Antibody Fv variants against a STAS domain-containing protein

Target, a STAS domain-containing protein: MTFFPTPHDLPECTLLGFPSEIDLSNADVVLVGALDVVDARRDRLRLLVLDLTRTHFMDSQGVRVIAGLRVRLPRPAQLRVAARPEGMASRVLELTGMRRDVPVYDNLAEAIES

Starting Fv: VH: QVQLQESGPGLVKPSETLSLTCTVSGFIDDLDDYHWVRQAPGKGLEWLGVIIAFEYKFYNTPFTSRLTISVDTSKNQFSLKLSSVTAADTAVYYCARDSFRSSIHWGQGTLVTVSS VL: EIVLTQSPDFQSVTPKEKVTITCRASQSIHKSLHWYQQKPDQSPKLLIKHASTLVSGIPSRFSGSGSGTDFTLTINSLEAEDAATYYCQQDFNPPGTFGQGTKLEIK

Modelled complex:
């Protein structure tokens, strides 16, 4: 079931849980939903953590979503990704070089704490 | 209705740089992807590369050392530079815009001939 | 690199026949495969996206199926205007790649 991200506010950051699959069928809904979360928080947002730890499929549309969020995130807010270390989302982000600009962590705790 | 138009020299000498520009009617958007594709005469389509979010550039492997894709947001344009061309680079070159909220749109294509 | 191999390279067909074109990927790409039509001297035209989703405005005689490595484009009752070259294209990794193409001609 495709669904737009549901935010969870913590003292350190806002978490966005991503769907189990990201592809052409849902990328626009995911991106628009995530941008709405960012816009609603404006200047009080310091860290946005994308939770892809339950995302087991992602193609180039996922790269599009994450890149779009990164360029639209207002300064000085930071963007981080949590993804399973041997999962497809982690491999796509590695192969595309996104890790250089968007840090990717093996789990949520590391993404939040770093 | 979005329209794309390729422009640039139709003739390029070997070893020089092929340079093309795609002009997008209206505004270019950092949530859309901008592509270059080519087709040698009588041959199939060949995807050259893409720029995502005006920033992340991905080139197919044969082109990684010769291809540069860039964006000029003030002119609503994106561009292709292909260095060190040979006769094998003779092709119709297409630009394309993959809009996040709509379908992909293609330019009409422009023939570039590499010849002495 | 993900290589897409189409079959056949060329097919001469009679109007109203069912036509099947296949595309095989060198690795699993899930449903990140799309089908294009190109007529002479024209830009490519997207027919099917995400393996099986018909693009708005494309006739219902076109359909796509498959997942993983094996994909099929079907033209259920060929019309004369369907004479063209057909390409599969993957966007599993950016920027993507095309198959070598399948040319359909009318007998």
């Amino acid at each position: 079931m495709t669904f737009f991200p549901t935010p969870h506010d913590l003292p350190e950051c806002t978490l966005l849980g991503f769907p189990s699959e990201i592809d052409l069928s849902n990328a626009d809904v995911v991106l628009v939903g995530a941008l709405d979360v960012v816009d609603a928080r404006r200047d009080r947002l310091r860290l946005l953590v994308l939770d892809l730890t339950r995302t087991h499929f992602m193609d180039s549309q996922g790269v599009r979503v994450i890149a779009g969020l990164r360029v639209r995130l207002p300064r000085p807010a930071q963007l981080r990704v949590a993804a399973r270390p041997e999962g497809m989302a982690s491999r796509v982000l590695e192969l595309t070089g996104m890790r250089r600009d968007v840090p990717v962590y093996d789990n949520l705790a590391e993404a939040i704490e770093s | 209705q979005v329209q794309l138009q390729e422009s640039g020299p139709g003739l390029v000498k070997p070893s020089e740089t092929l340079s093309l520009t795609c002009t997008v009617s209206g505004f270019i958007d950092d949530l859309d992807d901008y592509h270059w594709v080519r087709q040698a005469p009588g041959k199939g389509l060949e995807w050259l590369g893409v720029i995502i979010a005006f920033e992340y550039k991905f080139y197919n492997t044969p082109f990684t050392s010769r291809l540069t894709i860039s964006v000029d947001t003030s002119k609503n344009q994106f561009s292709l530079k292909l260095s060190s061309v040979t006769a094998a680079d003779t092709a119709v070159y297409y630009c394309a815009r993959d809009s996040f909220r709509s379908s992909i749109h293609w330019g009409q294509g422009t023939l570039v001939t590499v010849s002495s | 690199e993900i290589v897409l191999t189409q079959s056949p390279d060329f097919q001469s067909v009679t109007p109203k026949e069912k036509v099947t074109i296949t595309c095989r990927a060198s690795q699993s790409i899930h449903k990140s495969l799309h089908w294009y039509q190109q007529k002479p001297d024209q830009s490519p035209k997207l027919l099917i996206k995400h393996a099986s989703t018909l693009v708005s405005g494309i006739p219902s005689r076109f359909s796509g199926s498959g997942s993983g490595t094996d994909f099929t484009l079907t033209i259920n009752s060929l019309e004369a205007e369907d004479a063209a070259t057909y390409y599969c294209q993957q966007d599993f990794n950016p920027p993507g790649t095309f198959g070598q193409g399948t040319k359909l001609e009318i007998k």

Binder residues are labelled heavy or light, and numbering runs sequentially along each chain. The heavy chain mainly covers a helical target surface, where R64, R70 and R72 surround A67, G68 and V71. The light chain meets target loop residues D23, L24, F57 and D59, along with S60.

All structures and outcomes here come from computation, and none has been measured. Each variant is built on and compared with the reference, the best design up to that point.

1. Heavy F100L shrinks a side chain lying against target D28, L31 and R64, and light D91S removes an acid that sits near target D59 and hydrogen-bonds to S60. The variant ranks better and becomes the reference. Heavy L100 keeps the same partners, while light S91 adds a bond between its backbone and that of target S60. Relief of charge repulsion is a likely contributor, though neither swap is tested alone.

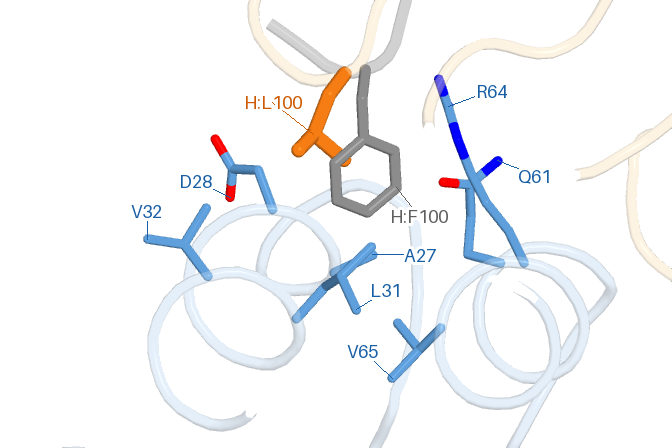
Heavy F100L near target D28, L31 and R64, with the old side chain gray, the new one orange and target residues blue. Only one of the repeated predictions is pictured each time, with dashes for its possible hydrogen bonds; the description keeps to bonds found in a majority of the models.

2. Light H30W and light F92H replace two rings resting on target F57, the second at a position that also bonds to the target S60 backbone. This pair ranks far worse. No reliable pose emerges, so contacts cannot explain the loss.

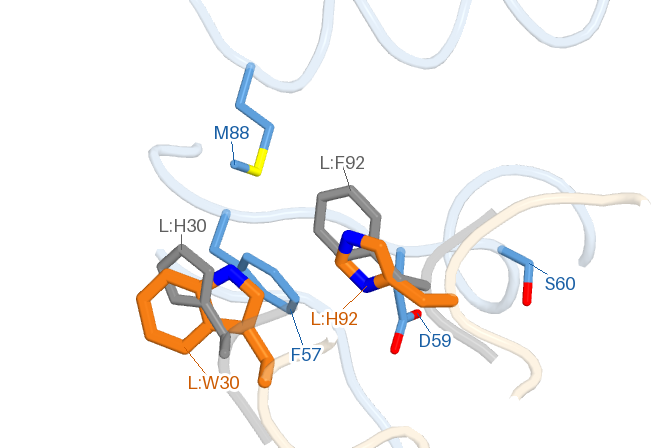
Light F92H and H30W around target F57, S60 and M88.

3. Heavy D30Y removes a salt bridge to target R72, and light P95K changes a residue with no lasting target contact. The result is computed to be favorable, and both swaps enter the reference. Heavy Y30 lies across target G68, V71 and R72, while heavy D29 and L31 lose hold of that arginine. Light K95 makes no persistent contact. The gain could reflect the tyrosine's packing or an indirect effect of replacing the proline.

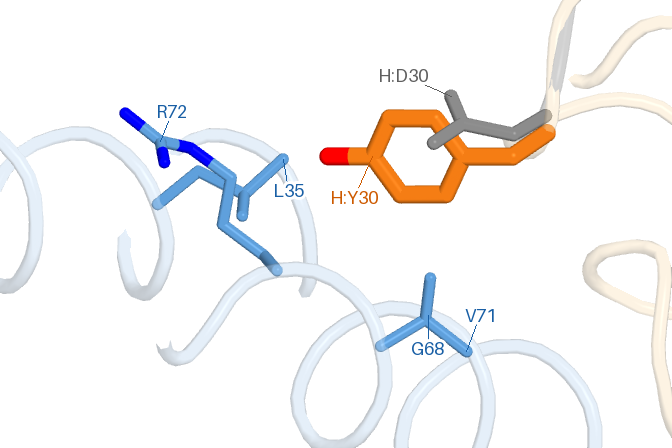
Heavy D30Y beside target G68, V71 and R72.

4. Light H30F and light F92Q alter the residues covering target F57, the latter also touching target M88. Binding is predicted to weaken. Light Q92 gains a hydrogen bond to the target M58 backbone but leaves M88, suggesting that a polar bond may not make up for a ring here. Light F30 still meets target F57 but could share the cost.

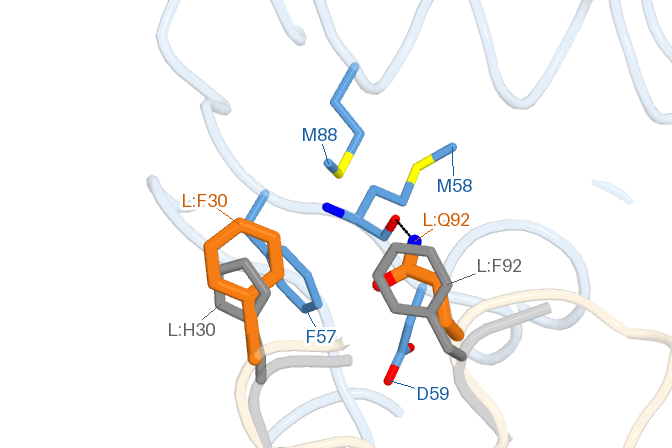
Light F92Q and H30F with target F57, M58 and M88.

5. Heavy I28L changes a residue without stable target contact, heavy Y30D removes the ring from target G68, V71 and R72, and light F92Y adds a hydroxyl to the ring on target F57 and M88. Predicted to bind more tightly, this variant becomes the reference. Heavy D29 and D30 both regain salt bridges to target R72, and light Y92 keeps the phenylalanine's partners. The restored charge pairing may help, but the three effects cannot be separated.

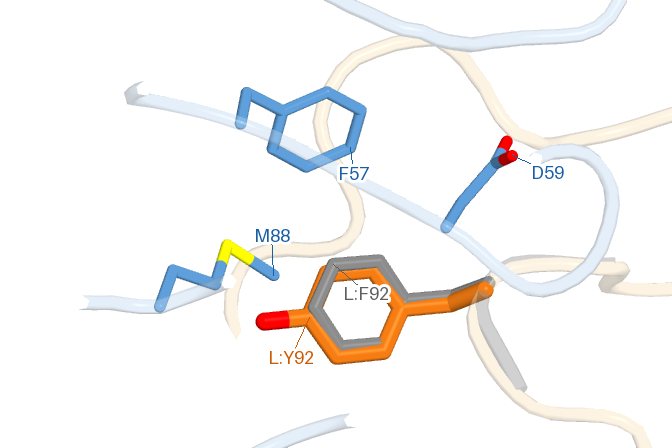
Light F92Y next to target F57, D59 and M88.

6. Heavy D33S removes a salt bridge to target R64. Heavy Y56L replaces a ring that contacts target A67, M98 and D101 and hydrogen-bonds to R70 and D101. The variant ranks worse. Heavy S33 only grazes target R64, and heavy L56 retains just target M98, so lost polar bonds and packing are plausible causes.

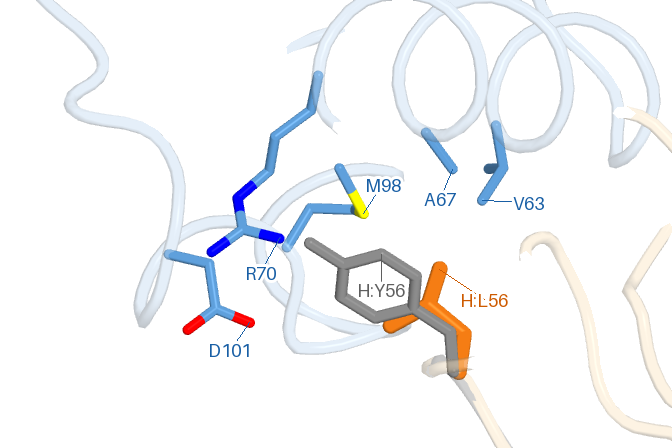
Heavy Y56L among target A67, R70, M98 and D101.

7. Heavy D33S again removes the bridge to target R64, now with light S91R at a position bonded to target S60. The ranking is essentially unchanged, and the reference stays. Light R91 keeps one bond to target S60 but approaches the like charge of R64, while heavy R101 settles against target V32. Either the heavy D33 bridge is dispensable, which would implicate heavy Y56L in variant 6, or the new arginine compensates.

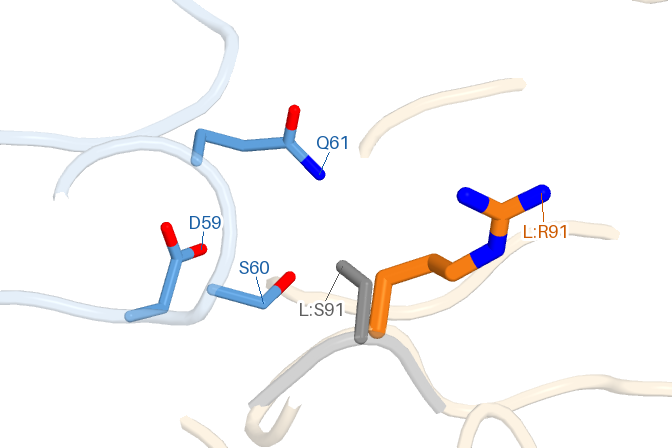
Light S91R beside target D59, S60 and Q61.

8. Heavy L31F enlarges a residue touching target L31, G68 and R72, and heavy R101K changes one that brushes target D28 and V32. The combination is computed to be unfavorable. Heavy F31 trades target G68 for L35 and gains a backbone hydrogen bond to R64, while heavy K101 remains peripheral. The ring may fit this helical surface less well than leucine.

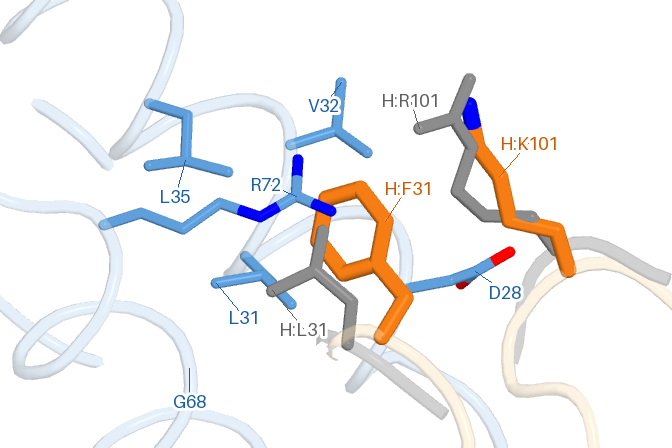
Heavy L31F and R101K with target L31, V32, L35, G68 and R72.

9. Heavy L31F, at the same contact with target L31, G68 and R72, is paired with light Y92F, whose tyrosine rests on target F57 and M88. This variant is predicted to bind more weakly. Heavy F31 again exchanges target G68 for L35, and light F92 loses target M88. The repeated loss casts suspicion on heavy L31F without isolating it.

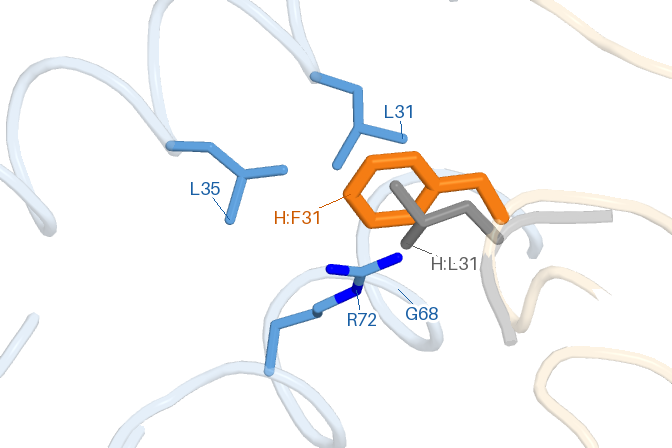
Heavy L31F against target L31, L35, G68 and R72.

10. Heavy Y56T removes the ring bonded to target R70 and D101, and light S91T adds a methyl group beside target S60. Together they rank worse. Heavy T56 scarcely reaches the target, and light T91 loses the bond between its backbone and that of target S60. Threonine is probably too short to stand in for the tyrosine, although either swap could matter.

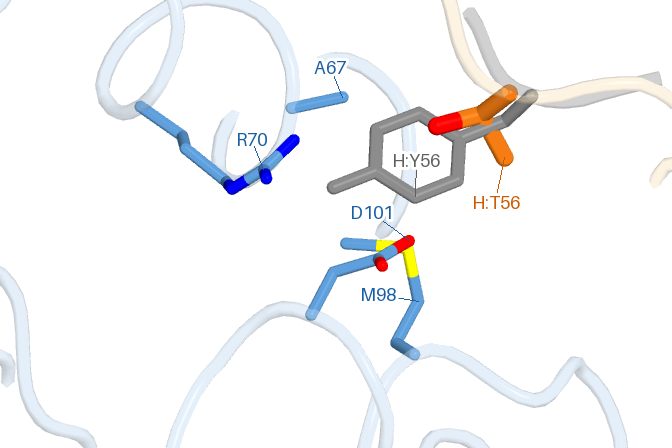
Heavy Y56T near target A67, R70, M98 and D101.

11. Heavy S99I changes a residue in marginal contact with target R64, and light P94L replaces the proline on target S60 and T96. Predicted binding is much weaker. Light L94 keeps both partners and adds target V63, while heavy I99 stays marginal, so the contacts do not explain the drop. Altered loop shape or flexibility is one possibility.

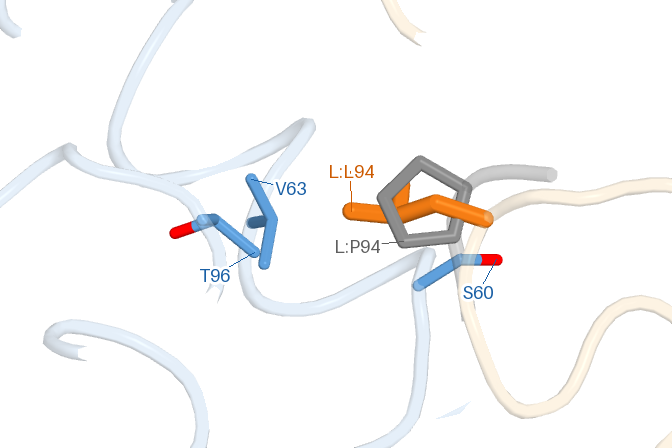
Light P94L with target S60, V63 and T96.

12. Heavy D30Y, heavy L100S and light H30L change, respectively, the acid paired with target R72, the leucine on target A27, D28 and R64, and the histidine on target F57. The variant ranks far worse. Its placement is too uncertain to assign contacts. Because heavy D30Y was tolerated in variant 3, the other two swaps are likelier causes.

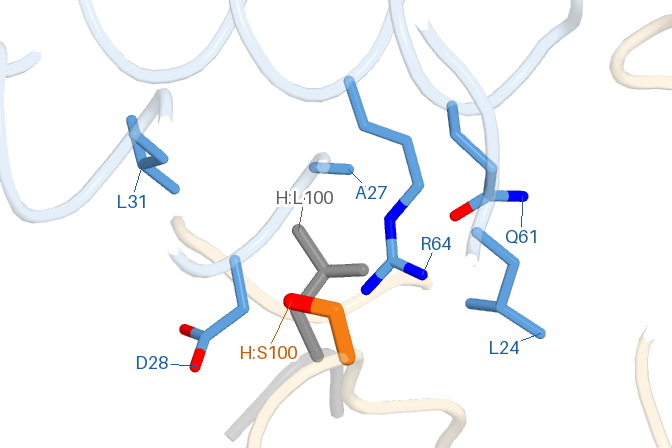
Heavy L100S, laid onto the earlier design's pose, near target A27, D28 and R64.

13. Heavy A53F enlarges a small residue facing target A67 and V71, and heavy F58T removes a ring from target T96. The swaps are computed to be highly unfavorable. Heavy F53 now meets target R64, A67 and G68, heavy T58 loses regular contact, and heavy E55 and Y56 lose their bonds to target R70. The added bulk may displace CDR-H2.

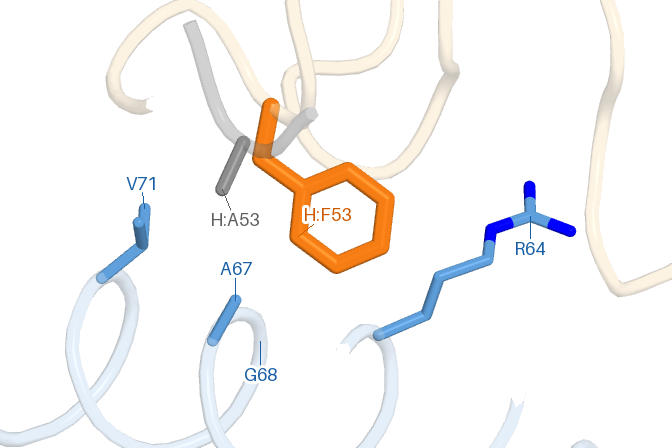
Heavy A53F facing target R64, A67, G68 and V71.

14. Heavy L100E puts an acid where leucine meets target A27, D28 and R64, and light H50M replaces a ring on target D23 and L24. Binding is predicted to weaken sharply. Heavy E100 forms a salt bridge with target R64 and a hydrogen bond to the D28 backbone, but also lies near that aspartate's charge. Repulsion and the cost of burying an acid may outweigh the new bonds. Light M50 keeps the same neighbors, though it may contribute.

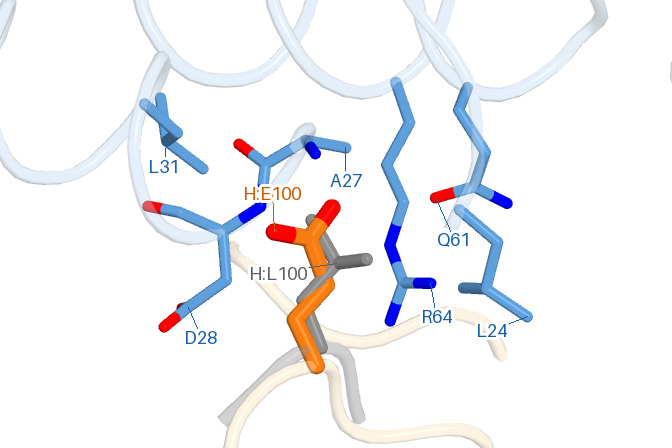
Heavy L100E among target A27, D28 and R64.

15. Light N93Y replaces a residue that skims target S60, and light P94Y replaces the proline on target S60 and T96. This variant ranks much worse. Light Y93 reaches target L95, but light Y94 loses target T96 and hardly meets S60. As in variant 11, CDR-L3 may depend on the proline for its shape.

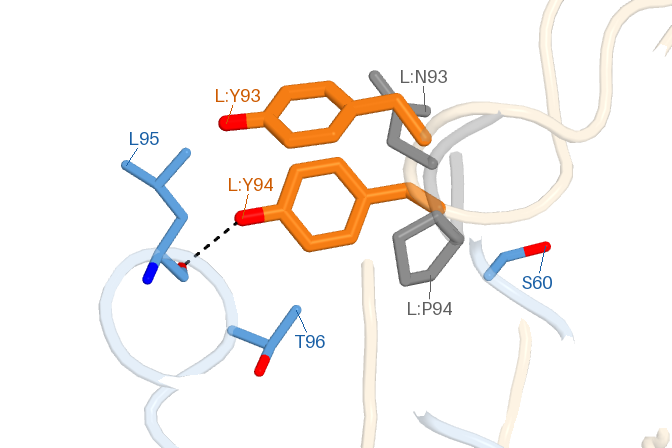
Light P94Y and N93Y near target S60, L95 and T96.

The best design overall is variant 5, which carries heavy I28L and F100L with light D91S, F92Y and P95K. It ranks far better than the start, and its interface is modelled with confidence.

Final Fv: VH: QVQLQESGPGLVKPSETLSLTCTVSGFLDDLDDYHWVRQAPGKGLEWLGVIIAFEYKFYNTPFTSRLTISVDTSKNQFSLKLSSVTAADTAVYYCARDSLRSSIHWGQGTLVTVSS VL: EIVLTQSPDFQSVTPKEKVTITCRASQSIHKSLHWYQQKPDQSPKLLIKHASTLVSGIPSRFSGSGSGTDFTLTINSLEAEDAATYYCQQSYNPKGTFGQGTKLEIK

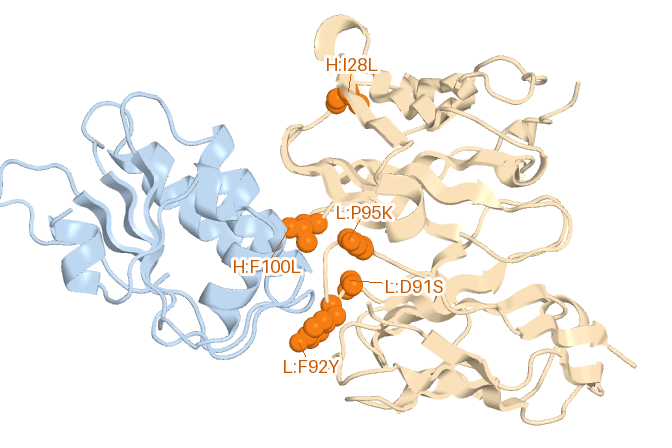
The final complex, with the target pale blue, the binder pale orange and side chains that differ from the start as orange spheres.

Because swaps always come in groups, the preferences at single positions are inferences. On the heavy chain, the predictions favor acids at 29 and 30 for target R72, leucines at 31 and 100, a small residue at 53, tyrosine at 56 to reach target R70 and D101, and a ring at 58. Heavy D33 and D98 pair with target R64, although the first may be replaceable. On the light chain, they favor histidines at 30 and 50, serine at 91 beside target S60, tyrosine at 92 over target F57 and M88, and proline at 94.

The predictions disfavor acids near target D28 or D59, added bulk at heavy 31 or 53, and shorter side chains at heavy 56. An extra contact or salt bridge does not by itself make a design rank better.